The target is the G domain of MnmE, a tRNA modification GTPase from Acholeplasma laidlawii. Its site consists mostly of loops, with the edge of a helix alongside, and mixes charged and polar groups with exposed nonpolar side chains.

Target sequence: GVKTVIVGRPNVGKSSLLNALLNEERAIVSDIAGTTRDTIDAFVNLDGVTLQLIDTAGIRDALDTIEKIGVDRSRKAIHEAELVLLVLDLSQKLTKEDEMLLTLTEHKNRIIIGNKKDLPSYLEIDTNVQISTLEKEGLSVLESEILKTLK

The starting design is an 82-residue minibinder that lays two helices across this surface.

Starting sequence: NRLIEELLEVVEQQQENMDKYDEESSKYDKEKRKAKKEGDDEKFEEAQRKTDEAMEKYDEKFEELVKEFARLEAELQAEAAQ

Co-folded model of the target and the binder:
């Protein structure tokens, strides 16, 4: 499957996006005990294309957040990823953490996802896809964008 | 090693920073959504102001901790090179 990582600062909706992707009819599962010590892989089928969601255990890890900006650990996950889903909050201006993540992922195959579409937008940059995981809006557009990016 | 202990403290402070921000911003997101649904612009702006304050506190602390983490790493590397 296509190795895919979800990145973003706290409360942009990374966990909600992961859950939304896993809860659609495409839920599969599971974990092959890898050599990667603290990675739990999940597999999602999007219209015949299988995404392998990597590093899902690190979504809320403070050390991962700091090192992600600083170098070592996030380089490994992002380097291994064939697709980066960078989540931003449409209802907020960019933070310094957002800017660092944008720089860190700028040379990867990435989709910039604006979440919280149900709220007025204050984000200063354009996003590739706008969604609301809370209202379940825009997920089909995100799926289309993923398929288009991978083809 | 004292430098390693200081690095662990920085990580702990960032976890607390993340948890506090997540709790507050989630609360204010709910308030914004309720105010929007009710058409109450005053309540929406108040919740937005609270969100802006919480985000500023988070971002300021995050930047401080990233700088401190980088400084401690540089000191650790300098000690290892001796």
């Amino acid at each position: 499957g296509v190795k895919t990582v979800i990145v973003g600062r706290p409360n942009v909706g990374k966990s909600s996006l992961l859950n939304a992707l896993l809860n659609e009819e495409r839920a599969i599962v599971s974990d092959i005990a890898g050599t990667t010590r603290d990675t739990i892989d999940a597999f999602v089928n999007l219209d015949g294309v299988t995404l392998q969601l990597i590093d899902t255990a690190g979504i809320r890890d403070a050390l991962d957040t700091i090192e992600k900006i600083g170098v070592d650990r996030s380089r490994k996950a992002i380097h291994e990823a064939e697709l980066v889903l960078l989540v931003l909050d449409l209802s907020q201006k960019l933070t310094k953490e957002d800017e660092m993540l944008l720089t860190l992922t700028e040379h990867k195959n990435r989709i910039i996802i604006g979440n919280k579409k149900d709220l007025p937008s204050y984000l200063e940059i354009d996003t590739n896809v706008q969604i609301s995981t809370l209202e379940k809006e825009g997920l089909s557009v995100l799926e289309s964008e993923i398929l288009k990016t991978l083809k | 090693n004292r430098l390693i202990e200081e690095l662990l403290e920085v990580v702990e402070q960032q976890q607390e920073n993340m948890d506090k921000y997540d709790e507050e911003s989630s609360k204010y997101d709910k308030e914004k959504r309720k105010a929007k649904k009710e058409g109450d612009d005053e309540k929406f702006e108040e919740a937005q102001r609270k969100t802006d304050e919480a985000m500023e506190k988070y971002d300021e602390k995050f930047e401080e901790l990233v700088k401190e983490f980088a400084r401690l790493e540089a000191e650790l590397q300098a000690e290892a090179a001796q």

The structures and binding effects described here may be plausible, but all are computed rather than measured. Each candidate is compared with the baseline, the best design up to that point, and every replacement is in the binder.

The first candidate, R33H/D52S, gives a large predicted loss. Arg33, on helix 1, forms a salt bridge with target Asp118 and rests against target Leu119 and Leu134. Histidine keeps the leucine contacts but offers only a hydrogen bond to the aspartate, probably a poorer fit from a shorter, largely neutral side chain. Position 52, on helix 2, grazes target Gln92 either way, though its share of the loss is unknown.

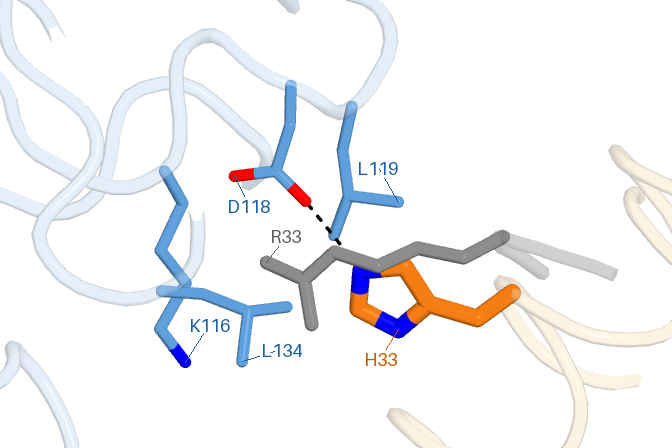
R33H near target Asp118, Leu119 and Leu134, with the old side chain in gray, the new one in orange and target residues in blue. Dashes in these pictures mark polar contacts in a single prediction; only those that persist from model to model count as bonds in the text.

With S26G/Q48R, computed binding goes down. Glycine gives up the hydrogen bond from Ser26 to target Asn11 and is generally unfavorable within a helix. Arg48, on helix 2, lies against target Tyr122 much as the glutamine does. The salt bridges from binder Asp19 and Asp22 to target Arg60 also disappear.

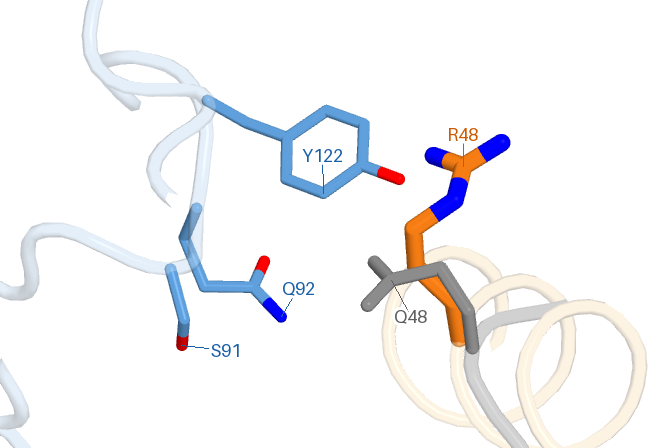
Q48R with target Ser91, Gln92 and Tyr122.

For K32R/R33Y, predicted binding is stronger, and this becomes the baseline. Arg32 trades the lysine's contact with target Leu119 for a hydrogen bond to target Ser91, despite coming near the positive target Lys116. Tyr33 hydrogen-bonds to target Asp118 while lying against that residue, Leu119 and Leu134, so a ring tipped with a hydroxyl seems to suit this part-greasy, part-acidic patch.

The pose also shifts. Binder Phe44 reaches target Leu119, and binder Gln48 and Asp59 bond to the backbone of target Ser91 and Glu97, respectively. The gain belongs to the pair and this rearrangement together.

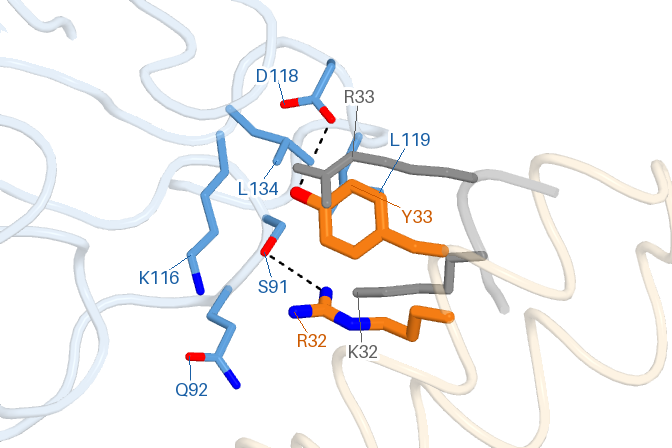
R33Y and K32R among target Ser91, Lys116, Asp118, Leu119 and Leu134.

Q48T/F62Y ranks far lower, and the model cannot place it reliably on the target. In the baseline, Gln48 reaches the backbone of target Ser91, which threonine may be too short to do. Phe62, on helix 2, sits against target Val71, Glu97 and Met100, where an added hydroxyl could be hard to accommodate. Without a dependable structure, both explanations are conjecture.

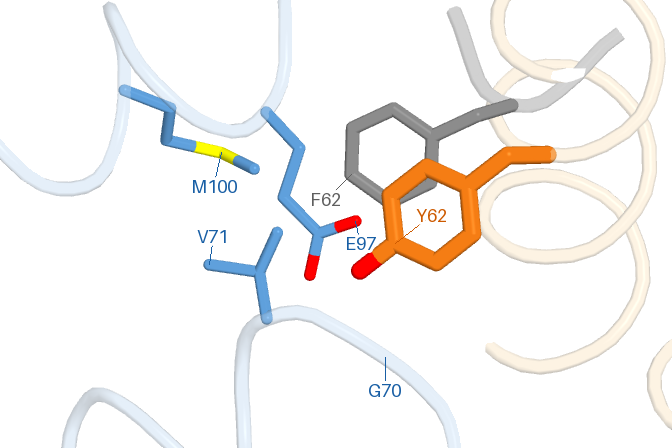
F62Y with target Val71, Glu97 and Met100.

Next, V11I/F44I brings a large predicted loss. Ile11 picks up target Leu63, but Ile44 holds only target Pro120, where the phenylalanine spans both Leu119 and Pro120. The binder shifts and, despite some new contacts, loses the hydrogen bonds from Tyr33 to target Asp118 and from Gln48 to target Ser91. The broad ring may help hold this end in register.

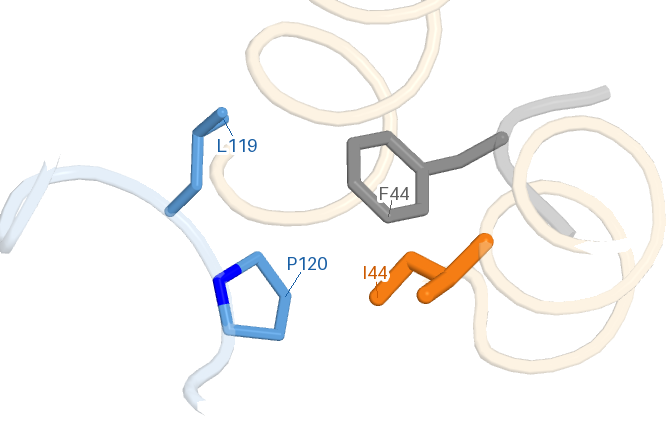
F44I beside target Leu119 and Pro120.

Predicted binding is weaker with Y21F/K36A. Both replacements remove a hydrogen-bonding group from helix 1. Phe21 stays against target Pro10 but loses the tyrosine's bond to target Arg9 and its contact with Asn11, while Ala36 cannot reach the backbone of target Asp118 as the lysine does. The contacts that binder Phe44, Gln48 and Asp59 acquired in the K32R/R33Y shift go too.

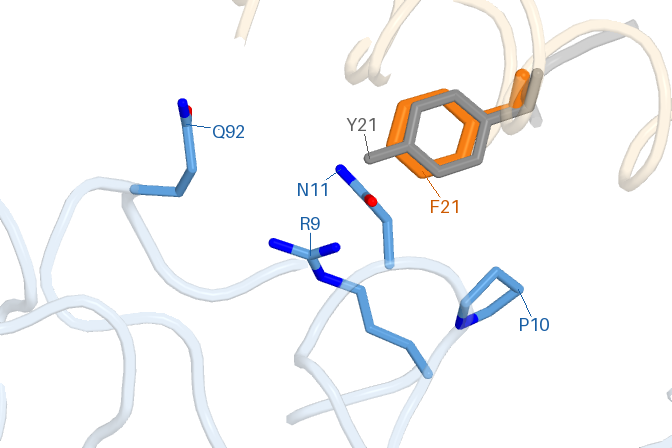
Y21F with target Arg9, Pro10 and Asn11.

With E63K/A70R, computed binding drops sharply. Glu63, on helix 2, lies along target Lys96 and forms a salt bridge with it. Lys63 makes no lasting contact, as one might expect when positive charges face each other. Arg70 merely brushes target Met100, offering little in return.

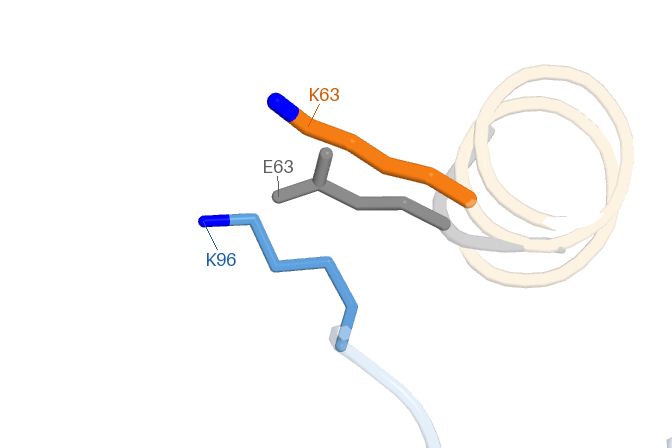
E63K opposite target Lys96.

Q14M/A70Q leaves predicted binding essentially unchanged, so the baseline stays. Neither original residue has a persistent contact in the baseline. Met14 now meets target Val71 and Gln70 grazes target Arg75, but these peripheral additions apparently count for little.

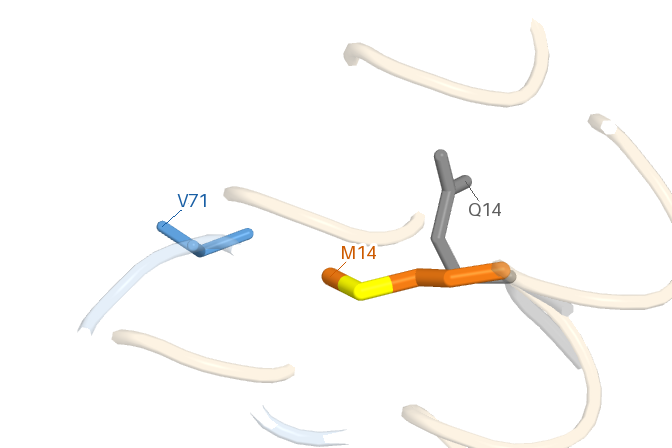
Q14M beside target Val71.

The candidate D19F/M55H ranks lower. Asp19 hardly engages the target by now, and phenylalanine finds no partner there. On helix 2, His55 keeps the methionine's contacts with target Arg9, Gln92 and Thr95 and adds a hydrogen bond to Arg9. However, binder Asp59 loses its bond to the backbone of target Glu97. The rigid ring may disturb that neighbor, or the exposed phenylalanine may be costly, but the contacts do not settle it.

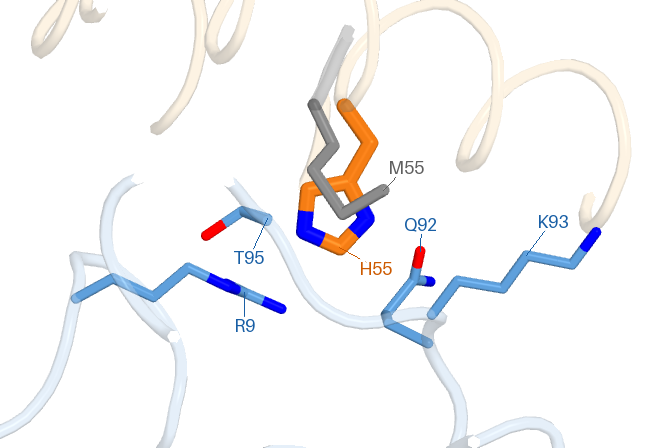
M55H among target Arg9, Gln92 and Thr95.

D22N/F69Y yields a predicted gain and is carried forward. Phe69, far along helix 2, only skims target Asp72, whereas tyrosine lies against target Ile69 and hydrogen-bonds to the backbone of target Ile66. Asn22 sheds a charge that no longer has a partner and lightly touches target Pro10 and Asn11. The tyrosine offers the more visible explanation, though it is not tested alone.

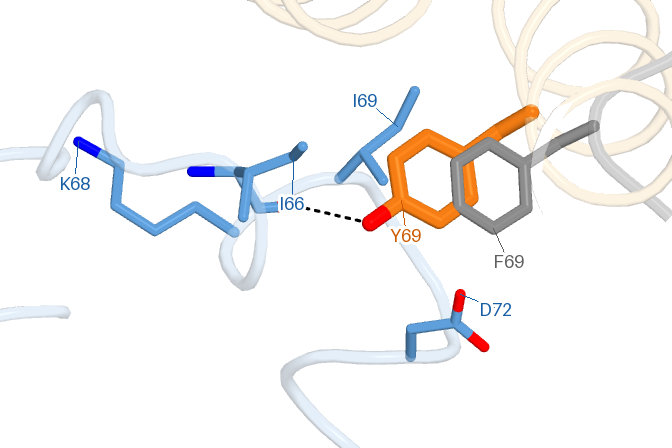
F69Y with target Ile66, Ile69 and Asp72.

Predicted binding is much weaker for E63R/E73R, which has no trustworthy bound structure. Glu73 sits near target Asp72, so reversing its charge looks reasonable on paper. Arg63, however, would again set a positive charge against target Lys96, and the resemblance to the E63K candidate makes it the likelier cause.

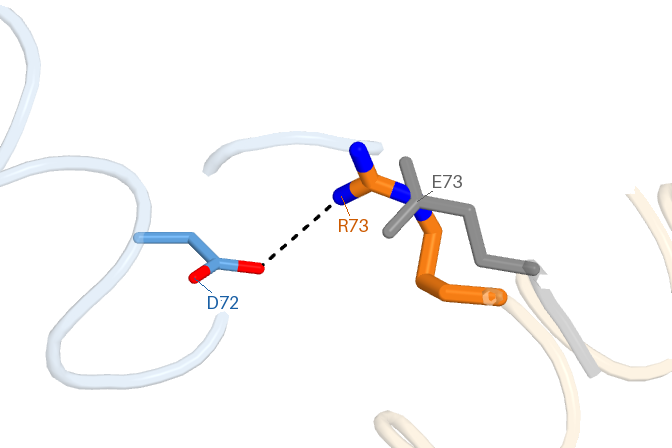
E73R near target Asp72.

Q14L/Y33F produces a large predicted loss. Phe33 lacks only the hydroxyl, yet it loses both the hydrogen bond to target Asp118 and the packing against Asp118 and Leu119, leaving just Leu134. This suggests that the hydroxyl helps seat the whole ring. Leu14 also has less contact with target Ile69 than the glutamine has, and binder Tyr21 slips off target Asn11.

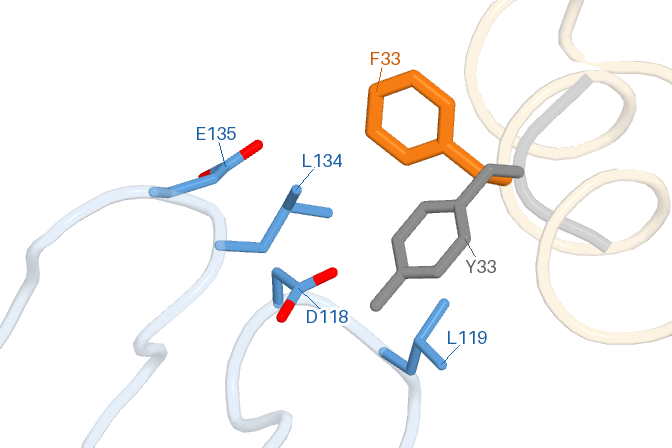
Y33F with target Asp118, Leu119 and Leu134.

With V11F/Y21M/Q48Y, computed binding falls steeply and no reliable placement emerges. Phenylalanine may crowd the spot where Val11 meets target Ile66. Methionine removes the ring lying on target Pro10 and Asn11, and tyrosine replaces the amide that bonds to the backbone of target Ser91. Any of these could be responsible.

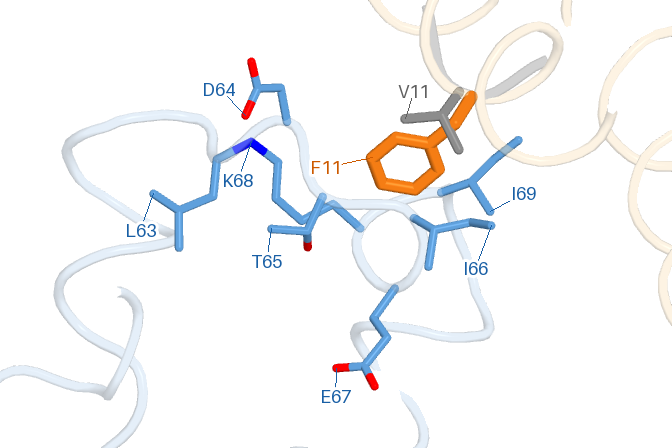
V11F, laid onto the baseline pose, beside the target stretch from Leu63 to Ile69.

Q48I/D59Y ranks far lower, with its position on the target unresolved. The isoleucine side chain cannot hydrogen-bond to target Ser91. Asp59, on helix 2, nestles against target Thr95 and Lys96 and bonds to the backbone of Lys96 and Glu97. A small carboxylate suits the exposed backbone amides at the start of a helix, even with the acidic Glu97 nearby, and a bulky tyrosine is unlikely to reproduce that fit.

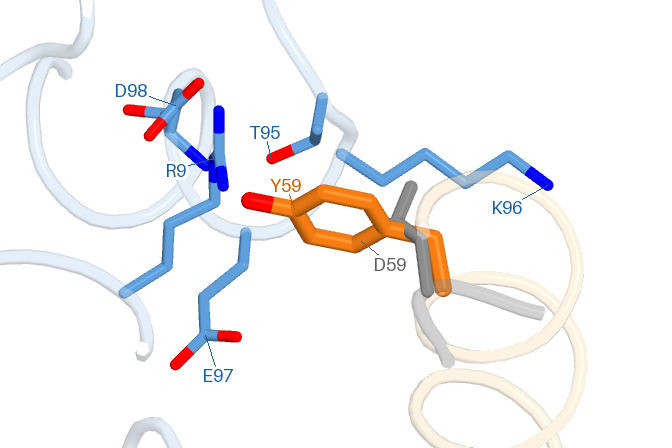
D59Y, laid onto the baseline pose, with target Thr95, Lys96 and Glu97.

For L7M/Q15I/R32L, the predicted loss is large. Position 7 stays clear of the target, and position 15 swaps a glancing touch on target Lys68 for one on Ile66. The clearer change is Leu32, which settles on target Leu119 but gives up the arginine's hydrogen bond to target Ser91. The salt bridge from binder Asp29 to target Lys116 vanishes too, so nonpolar packing seems a poor substitute for this polar network.

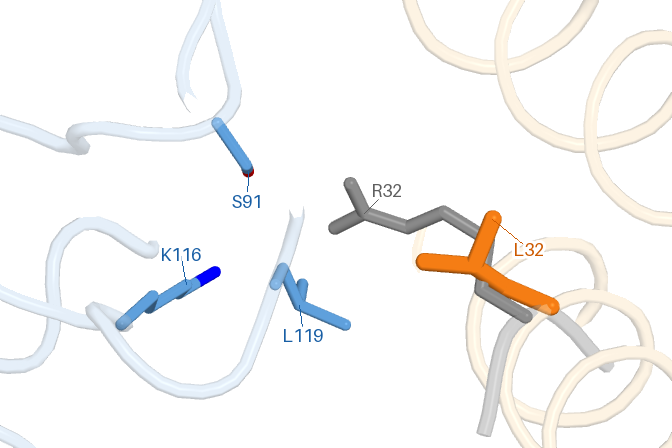
R32L with target Ser91, Lys116 and Leu119.

Computed binding goes far down with Y33A/D59T, and the binding mode is left uncertain. Alanine removes the ring and hydroxyl that engage target Asp118, Leu119 and Leu134. Threonine removes the carboxylate facing the backbone of target Lys96 and Glu97. Each helix presumably loses an anchor, though their separate costs are unknown.

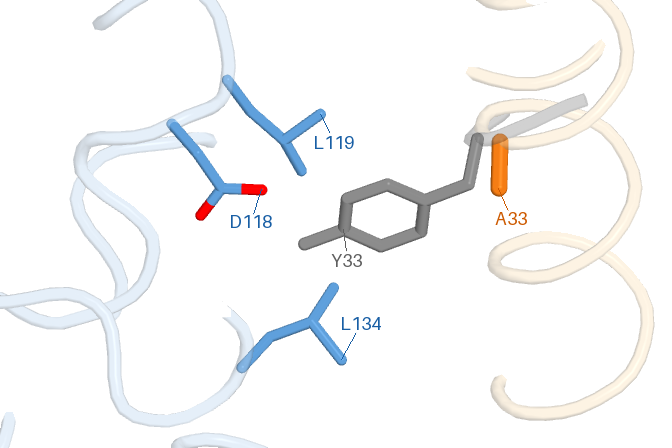
Y33A, laid onto the baseline pose, with target Asp118, Leu119 and Leu134.

L8I/M55T/E63L ranks higher and becomes the baseline. Ile8 drops a faint contact with target Ile66. Thr55 gives up the methionine's packing on target Arg9 and Thr95 but keeps Gln92 and hydrogen-bonds to it. Leu63 loses the salt bridge with target Lys96 while still lying against that side chain, presumably along its hydrocarbon stem. The salt bridge is therefore dispensable in this combination, which suggests that the trouble with lysine and arginine at 63 is their positive charge.

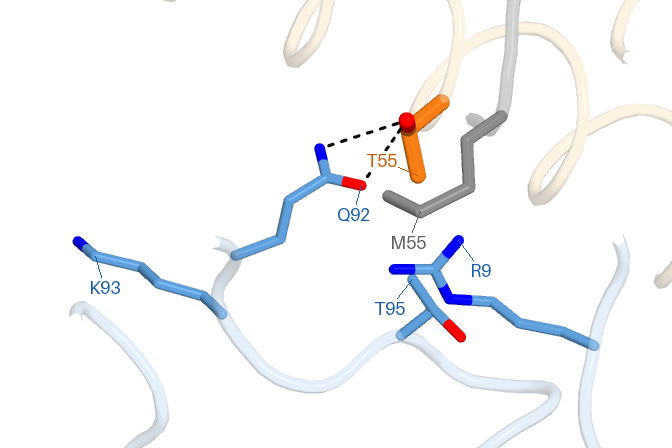
M55T among target Arg9, Gln92 and Thr95.

This design is the best of the run. It carries L8I/D22N/K32R/R33Y/M55T/E63L/F69Y, has a confidently modelled interface, and shows much stronger predicted binding than the start.

Final sequence: NRLIEELIEVVEQQQENMDKYNEESSKYDKERYKAKKEGDDEKFEEAQRKTDEATEKYDEKFLELVKEYARLEAELQAEAAQ

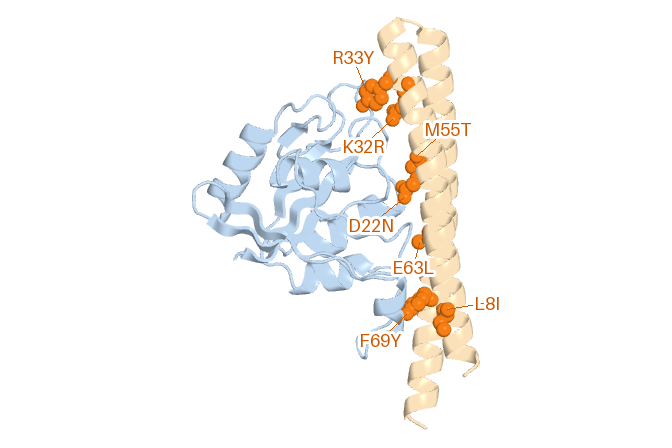
The final complex, with the target in pale blue, the binder in pale orange and side chains that differ from the start as orange spheres.

Because the replacements come in groups, what this target wants has to be inferred from patterns. On helix 1, the predictions favor tyrosine at 33, covering target Leu119 and Leu134 while bonding to Asp118. Histidine, phenylalanine and alanine there all belong to candidates that rank far lower. Nearby, they favor Arg32 reaching target Ser91, Asp29 paired with target Lys116, and Lys36 reaching the backbone of target Asp118. Binder Tyr21 and Ser25 hold the target loop from Arg9 to Asn11.

On helix 2, the predictions favor a broad ring at 44 over target Leu119 and Pro120, glutamine at 48 for the backbone of target Ser91, and a small polar threonine at 55, which joins binder Asp52 in bonding to target Gln92. Around target Lys96, Glu97 and Met100, they favor the compact Asp59, the rings of Tyr58 and Phe62, and leucine or glutamate at 63. Tyrosine at 69 adds packing on target Ile69, although its backbone hydrogen bond is not seen in the final model.

The predictions argue against placing a positive charge opposite target Lys96, stripping the hydroxyl from binder Tyr21 or Tyr33, or replacing binder Gln48 or Asp59. Extra nonpolar bulk early in helix 1 shows no predicted benefit. Overall, they favor rings on the target's exposed nonpolar patches, supported by polar groups of the right length to reach its loops.